# Antibody variants against a UPF0033 domain-containing protein

The target is a UPF0033 domain-containing protein from Betaproteobacteria.

Target sequence: MSEKHSYVLEVDASGLVCPLPILKAKKALSTIESGQVLKVITTDKNAIKDFQAFSAQTKNELVAQEVLGASTVHYLKRR

Starting antibody Fv, with heavy (H:) and light (L:) chains each numbered sequentially: VH: EVQLVQSGAEVKKPGSSVKVSCKASGGTFRFHGYSWVRQAPGQGLEWMGVIFPYIGKTNYAQKFQGRVTITADESTSTAYMELSSLRSEDTAVYYCAREQYGDTRISLVYWGQGTLVTVSS VL: NFMLTQPHSVSESPGKTVTISCTRSSGSIGSAAVQWYQQRPGSAPTTVIYEDSKRLSGVPDRFSGSIDSSSNSASLTISGLKTEDEADYYCQSGDEIRQVWVFGGGTKLTVL

Structure prediction before any mutation:
């Protein structure tokens, strides 16, 4: 599958369950600049809703979520 | 460091409800799981459920499904447990506990002081 | 869906070593972190071991935790027993995917 979104940092949170993917994403976002995009890979079925709630509460924009087989890729733009 | 301070003891009649609070300090409230655990007199520890405050996501032990409601208020860093349709068997000390995280592991580590709930007529 | 089985009681003399077992009935003991709690009478539980073998800050190094995959069990070992170690001890584990936690039945340790 081709990449549809640019990003500056990738975090592999595969195999991790709530809230660990969120915690990794939160830490990674603090290391990039405002307006830059973080790519996060998850396999936890709850992660889709978790990242939506995280985006709403922290105002880091959830640019896209792409389901790729057993994985979901989340693109977060740092506020 | 991490502190969990619970509300005071309560005496309740059968058929009523109780709501116990757990105020957290010493960490980021909304990104930790908070469990409720009870202990009847002379008995062991019994897990009741967990909440993840940032999305209000809960999971309850099957035994308590339908009677327990766990909520959180991020503005006050407080988790709540409400147990309805109380019976004398619900007399217990109720504890809140907070998760701690490693790279890949989840541990239930920090405990509140406990809240005695007595159900009697 | 699974149980954690502990001996109901154990006793040993001051200065000696005791081991408390925690056997998982189904699924692997290694599939989730195992915690150990100490509870003195009238007090809340306190964590002594988390993530199988890590001591919480302030816990003496005479407390140790271990996992045995062949017996599907965890163990808490207390060496150099002191009278203040007399307490109830609980193991805890769970299903991290389902977010379901399970406690062992507890073990009363008597230091004679």
């Amino acid at each position: 599958m081709s990449e549809k979104h640019s990003y500056v940092l990738e975090v592999d949170a595969s195999g991790l369950v709530c809230p660990l993917p969120i915690l990794k994403a939160k830490k990674a976002l603090s290391t990039i600049e405002s307006g830059q995009v973080l790519k996060v890979i998850t396999t936890d079925k709850n992660a889709i809703k978790d990242f939506q709630a995280f985006s709403a509460q922290t105002k880091n924009e959830l640019v896209a979520q792409e389901v790729l087989g057993a994985s979901t890729v989340h693109y977060l733009k740092r506020r | 460091e991490v502190q969990l301070v619970q509300s005071g003891a309560e005496v309740k009649k059968p058929g009523s409800s109780v709501k116990v609070s757990c105020k957290a300090s010493g960490g980021t409230f909304r990104f930790h799981g908070y469990s409720w655990v009870r202990q009847a007199p002379g008995q062991g520890l019994e897990w009741m459920g967990v909440i993840f405050p940032y999305i209000g996501k809960t999971n309850y032990a099957q035994k308590f499904q339908g009677r327990v409601t766990i909520t959180a208020d991020e503005s006050t860093s407080t988790a709540y447990m409400e147990l309805s349709s109380l019976r004398s068997e619900d007399t217990a000390v109720y504890y809140c506990a907070r998760e701690q995280y490693g790279d890949t592991r989840i541990s239930l580590v920090y405990w509140g002081q406990g809240t005695l709930v007595t159900v009697s007529s | 869906n699974f149980m954690l089985t502990q001996p109901h009681s154990v006793s040993e003399s001051p200065g000696k070593t005791v081991t408390i077992s925690c056997t998982r009935s189904s699924g692997s003991i290694g599939s989730a972190a195992v915690q150990w709690y100490q509870q003195r009478p009238g007090s809340a539980p306190t964590t002594v071991i988390y993530e199988d073998s890590k001591r919480l800050s302030g816990v003496p190094d005479r407390f140790s935790g271990s996992i045995d995959s062949s017996s599907n069990s965890a163990s808490l070992t207390i060496s150099g027993l002191k009278t203040e170690d007399e307490a109830d001890y609980y193991c805890q584990s769970g299903d991290e995917i389902r977010q379901v936690w399970v406690f062992g039945g507890g073990t009363k340790l008597t230091v004679l």

All structures and effects described here come from computation, not from laboratory measurement.

## Round 1: H:Y101V

Problem: The starting design is the first parent sequence. What happens when valine replaces its CDR-H3 tyrosine H:Y101?

Solution: The change is predicted to diminish binding greatly. The tyrosine rests against target P19, L20 and L23, whereas the variant cannot be placed reliably. Valine is probably too short to cover this nonpolar patch.

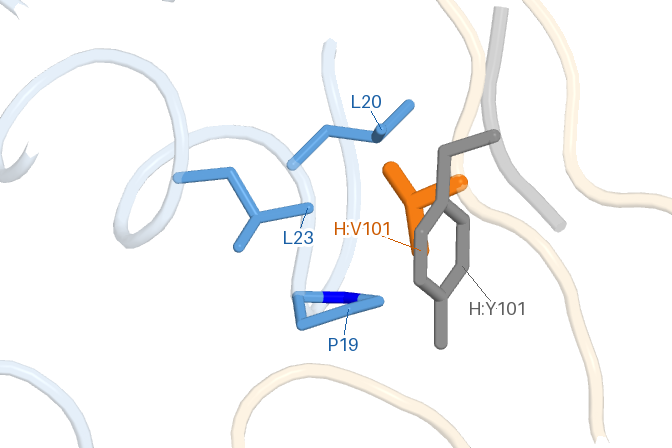
H:Y101V is overlaid on the parent pose beside target P19, L20 and L23, with the old side chain gray, the new one orange and target residues blue. Here and below, any dashes link polar atoms that lie close in one sampled model; some don't hold up in repeat predictions, and the text doesn't count them.

## Round 2: H:K57T

Problem: How does threonine fare in place of this CDR-H2 lysine?

Solution: It is predicted to diminish binding. H:K57 forms a salt bridge with target D50, which a short, neutral side chain cannot make. That loss is the likely cause, although the variant's pose is uncertain.

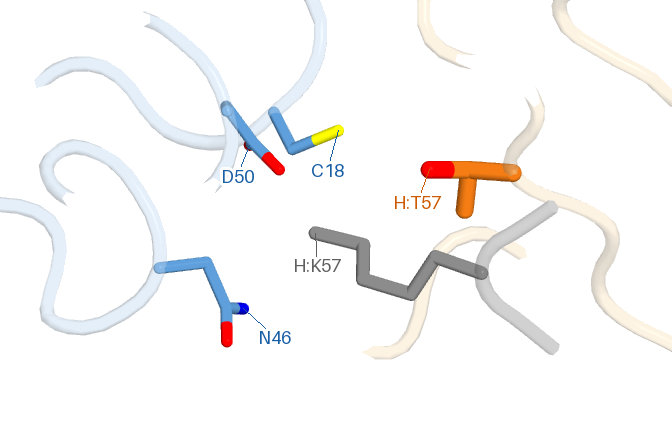
H:K57T is shown with target C18, N46 and D50.

## Round 3: H:Y101N

Problem: What does asparagine do in place of H:Y101?

Solution: Sharply diminished binding is predicted, with no dependable pose. Polar asparagine and nonpolar valine both fall short, suggesting that target P19, L20 and L23 favor the broad face of a ring.

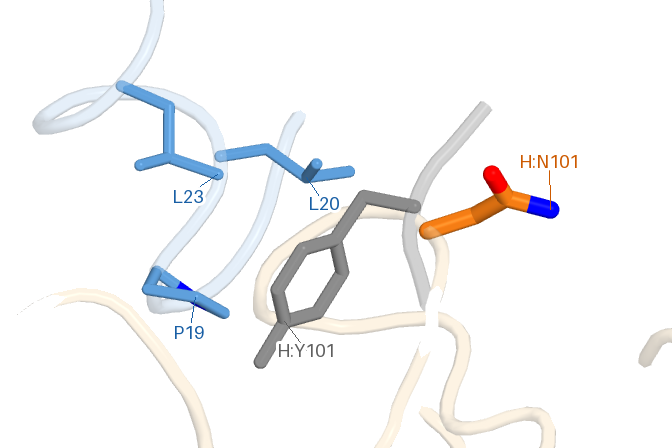
H:Y101N is overlaid on the parent pose near target P19, L20 and L23.

## Round 4: L:E96D

Problem: What follows from shortening this CDR-L3 glutamate while keeping its charge?

Solution: Aspartate is predicted to diminish binding substantially. L:E96 only grazes target V17, and the variant has no trustworthy pose. So slight a contact does not explain the size of the effect.

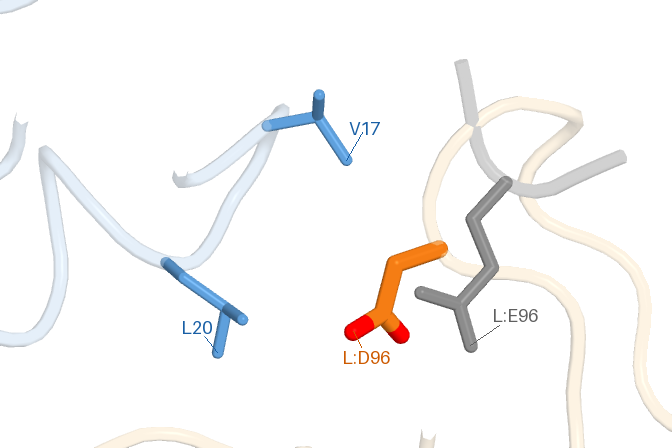
L:E96D is shown with target V17 and L20.

## Round 5: L:E96L

Problem: What if the same glutamate becomes leucine?

Solution: This too is predicted to diminish binding greatly. Leucine might seem a natural partner for target V17, which the glutamate brushes, but no reliable complex emerges and the cause is unclear.

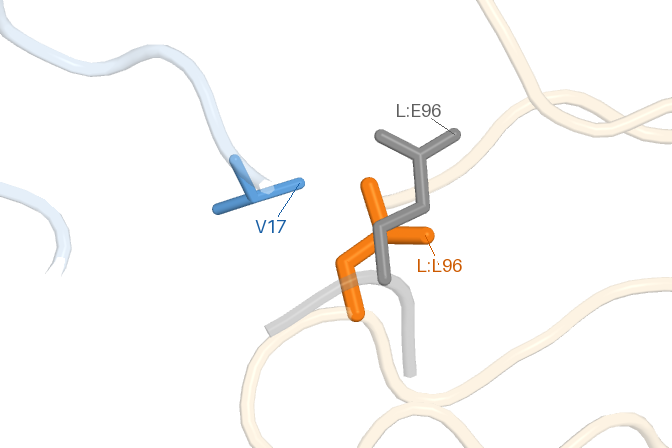
L:E96L is overlaid on the parent pose next to target V17.

## Round 6: H:F31D

Problem: The parent sequence is still the starting design. How does it respond to aspartate in place of this CDR-H1 phenylalanine?

Solution: The change is predicted to boost binding greatly, and it enters the parent sequence. The phenylalanine lies against target K26, F54 and T58. Aspartate instead touches target L23 and forms a salt bridge with K26, while H:Y54 picks up the phenylalanine's former partners. The gain plausibly comes from pairing charges while another ring covers the vacated surface.

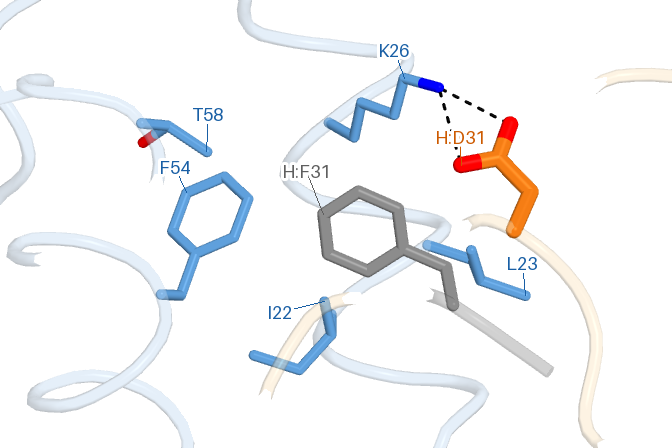
H:F31D is shown with target I22, L23, K26, F54 and T58.

## Round 7: H:F52I

Problem: What is the effect of trading this CDR-H2 ring for isoleucine?

Solution: The trade is predicted to diminish binding. H:F52 contacts target P19 and L23, but isoleucine reaches only P19. The smaller, branched side chain probably fills the space less well.

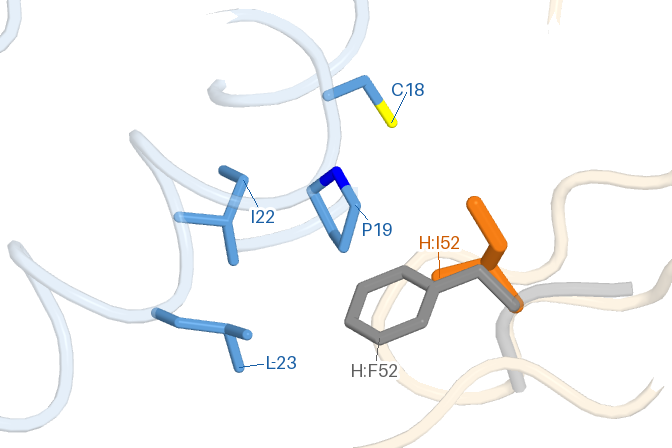
H:F52I is shown with target C18, P19, I22 and L23.

## Round 8: H:F52S + H:Y101D + L:E96L

Problem: How do serine and aspartate in place of two rings fare alongside the light-chain leucine?

Solution: Together they are predicted to diminish binding severely, leaving no credible pose. In the parent sequence, both rings meet target P19 and L23, H:Y101 also covers L20, and L:E96 skims V17. Lost nonpolar packing is a likely factor, but the blame cannot be apportioned.

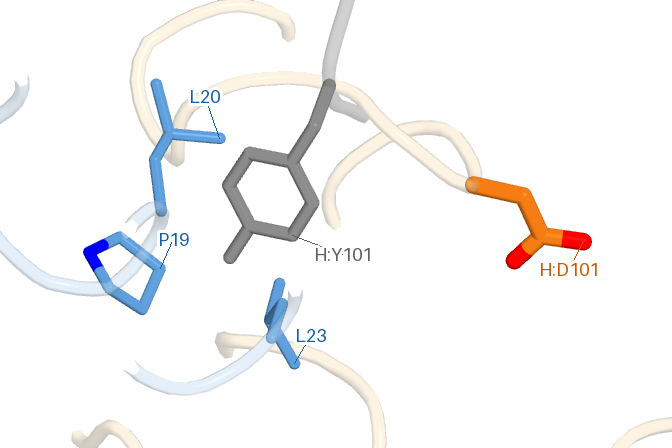
H:Y101D is overlaid on the parent pose beside target P19, L20 and L23.

## Round 9: L:Q99Y

Problem: What happens when this CDR-L3 glutamine becomes tyrosine?

Solution: Binding is predicted to diminish markedly. L:Q99 hydrogen-bonds to the backbone of target C18, and the variant cannot be positioned with confidence. A bulky, rigid ring may be unable to reproduce that bond's geometry.

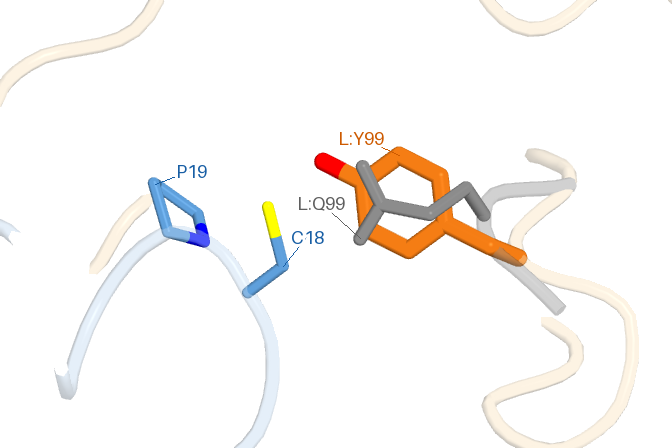
L:Q99Y is overlaid on the parent pose near target C18 and P19.

## Round 10: H:T104S

Problem: What does removing a methyl group from this CDR-H3 threonine do?

Solution: It is predicted to diminish binding. Threonine sits against target L16, while serine only brushes L16 and L20, so the methyl probably supplies useful packing. Elsewhere, H:Y54 gives up target K26, F54 and T58 for P19, which may also contribute.

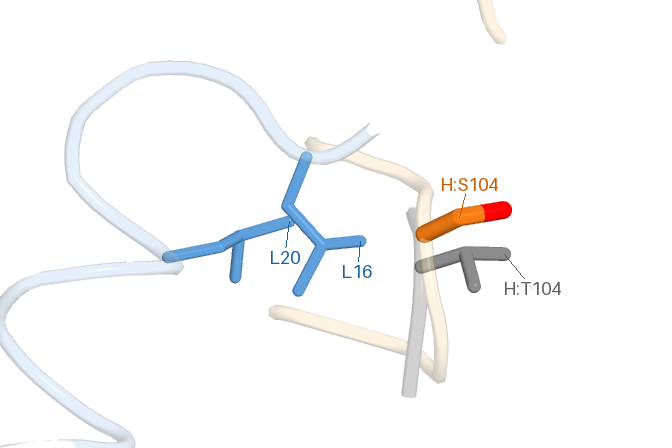
H:T104S is shown with target L16 and L20.

## Round 11: H:Y54F + H:Y101I + H:R105Y

Problem: How does this combination across CDR-H2 and CDR-H3 compare with the parent sequence?

Solution: It is predicted to diminish binding greatly, and its pose is unresolved. Beforehand, H:Y54 contacts target I22, K26, F54 and T58, H:Y101 covers P19, L20 and L23, and H:R105 just reaches L20. The result fits the other replacements of H:Y101, but no change is isolated here.

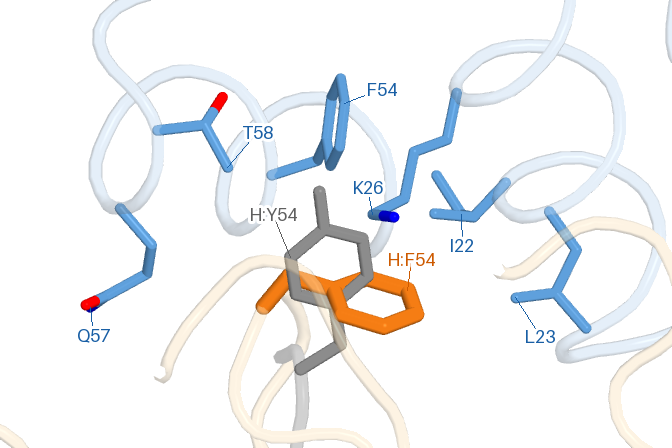
H:Y54F is shown with target I22, L23, K26, F54, Q57 and T58.

## Round 12: H:T28E + H:R30Q + H:I55Y

Problem: What comes of making CDR-H1 more negative while adding a ring to CDR-H2?

Solution: The set is predicted to diminish binding. H:E28 loses the threonine's faint contact with target K26, while H:Q30 gains one that the arginine lacks. H:Y55 keeps the isoleucine's partners, target D50, A53 and F54, and adds I22.

Nearby, H:P53 gains a backbone hydrogen bond to target Q57, target L23 passes from H:D31 to H:Y54, and H:Y54 loses target T58. These mixed shifts point to no clear cause.

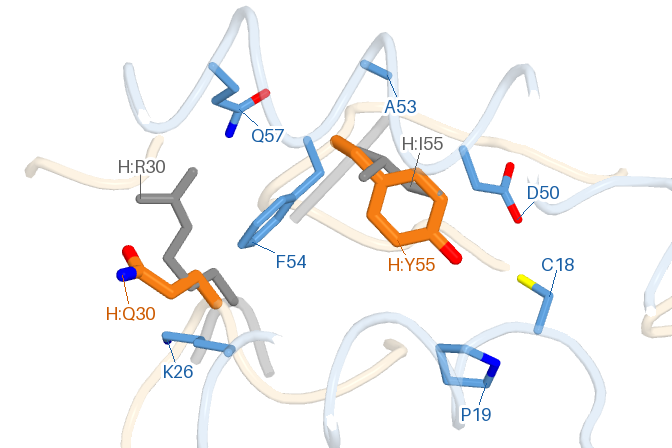
H:I55Y and H:R30Q are shown with target C18, P19, K26, D50, A53, F54 and Q57.

## Round 13: H:F52Y + H:G102S + L:E96Y

Problem: How do two new tyrosines and a CDR-H3 serine affect the parent sequence?

Solution: They are predicted to boost binding, and all three are carried forward with H:F31D. H:Y52 keeps target P19 and exchanges L23 for C18. L:Y96 settles against target V17, which the glutamate only skims, and H:S102, like the glycine, hardly meets L20.

Better packing along target V17 to P19 may outweigh the loss of the hydrogen bond from L:Q99 to C18. No single change can take the credit.

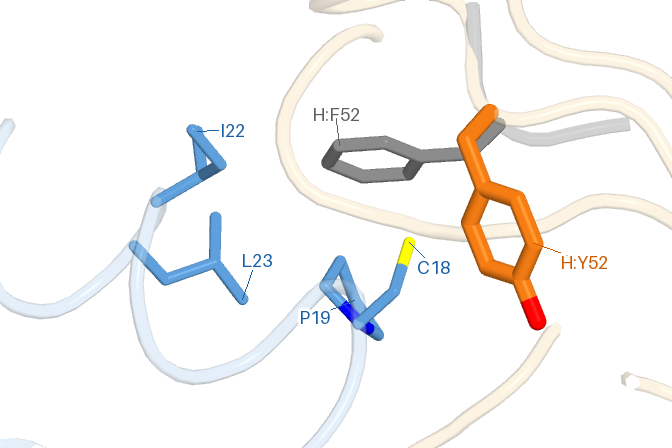
H:F52Y is shown with target C18, P19, I22 and L23.

## Round 14: H:Y54I

Problem: What happens when isoleucine replaces this CDR-H2 tyrosine?

Solution: A large boost in binding is predicted, and the change joins the parent sequence. Tyrosine contacts target I22, K26, F54 and T58, whereas isoleucine keeps only the nonpolar I22 and F54. A compact side chain may fit them more snugly, though the contacts alone do not explain so large a gain.

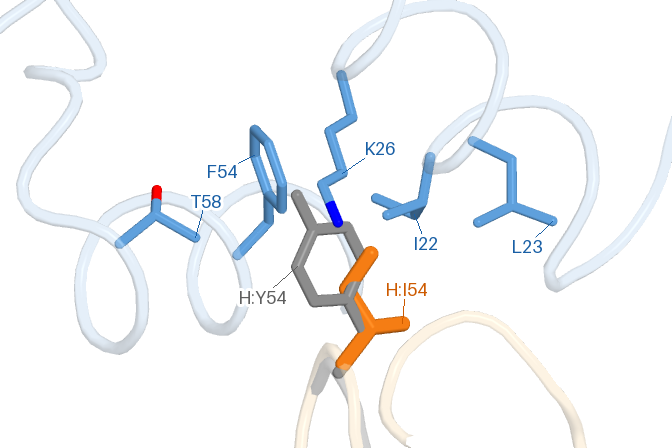
H:Y54I is shown with target I22, L23, K26, F54 and T58.

## Round 15: H:I55L

Problem: How does leucine compare with its isomer at the neighboring position?

Solution: The swap is predicted to leave binding essentially unchanged, so the parent sequence stays. Both side chains contact target I22, D50, A53 and F54, suggesting that either branching pattern fits. H:Y52 loses its contact with target C18 at no evident cost.

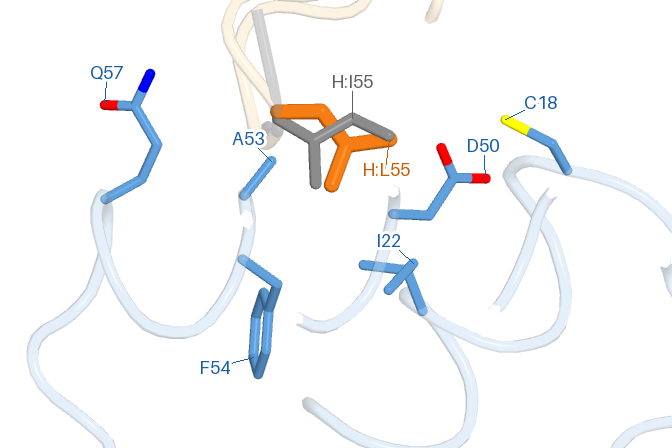
H:I55L is shown with target C18, I22, D50, A53, F54 and Q57.

## What the predictions favor

The best design overall carries H:F31D + H:F52Y + H:Y54I + H:G102S + L:E96Y and is predicted to bind far better than the starting design.

Final sequence: VH: EVQLVQSGAEVKKPGSSVKVSCKASGGTFRDHGYSWVRQAPGQGLEWMGVIYPIIGKTNYAQKFQGRVTITADESTSTAYMELSSLRSEDTAVYYCAREQYSDTRISLVYWGQGTLVTVSS VL: NFMLTQPHSVSESPGKTVTISCTRSSGSIGSAAVQWYQQRPGSAPTTVIYEDSKRLSGVPDRFSGSIDSSSNSASLTISGLKTEDEADYYCQSGDYIRQVWVFGGGTKLTVL

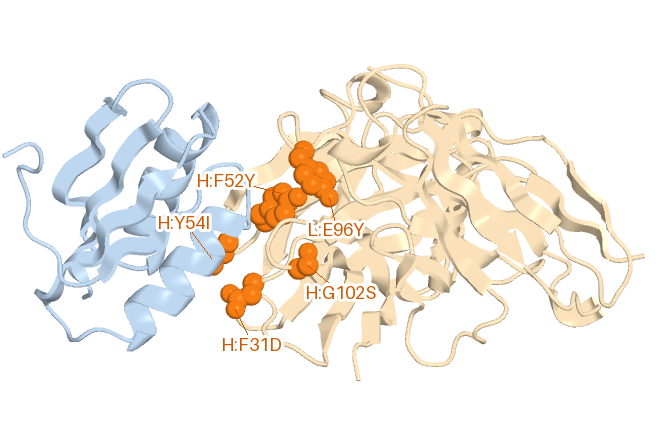
The whole final complex shows the target in pale blue, the binder in pale orange and the side chains that differ from the start as orange spheres.

The predictions favor aromatic cover for the target's nonpolar loop and adjoining helix: H:Y101 on P19, L20 and L23, H:Y52 on C18 and P19, and L:Y96 on V17. The last two tyrosines are supported only as part of a group. H:T104 and H:I106 add packing against target L16 and L20 respectively, and L:Q99 again hydrogen-bonds to the target C18 backbone in the final model.

Against target I22 and F54, the models prefer aliphatic side chains, with isoleucine at H:54 and isoleucine or leucine at H:55. They also favor complementary charges, pairing H:D31 with target K26 and H:K57 with target D50. H:R30 ends up near the like-charged target K26, but its replacement is never tested alone.

The changes to avoid, by these predictions, are removing the rings at H:52 or H:101, giving up either salt bridge, trimming H:T104 to serine, and placing tyrosine at L:99 or aspartate or leucine at L:96.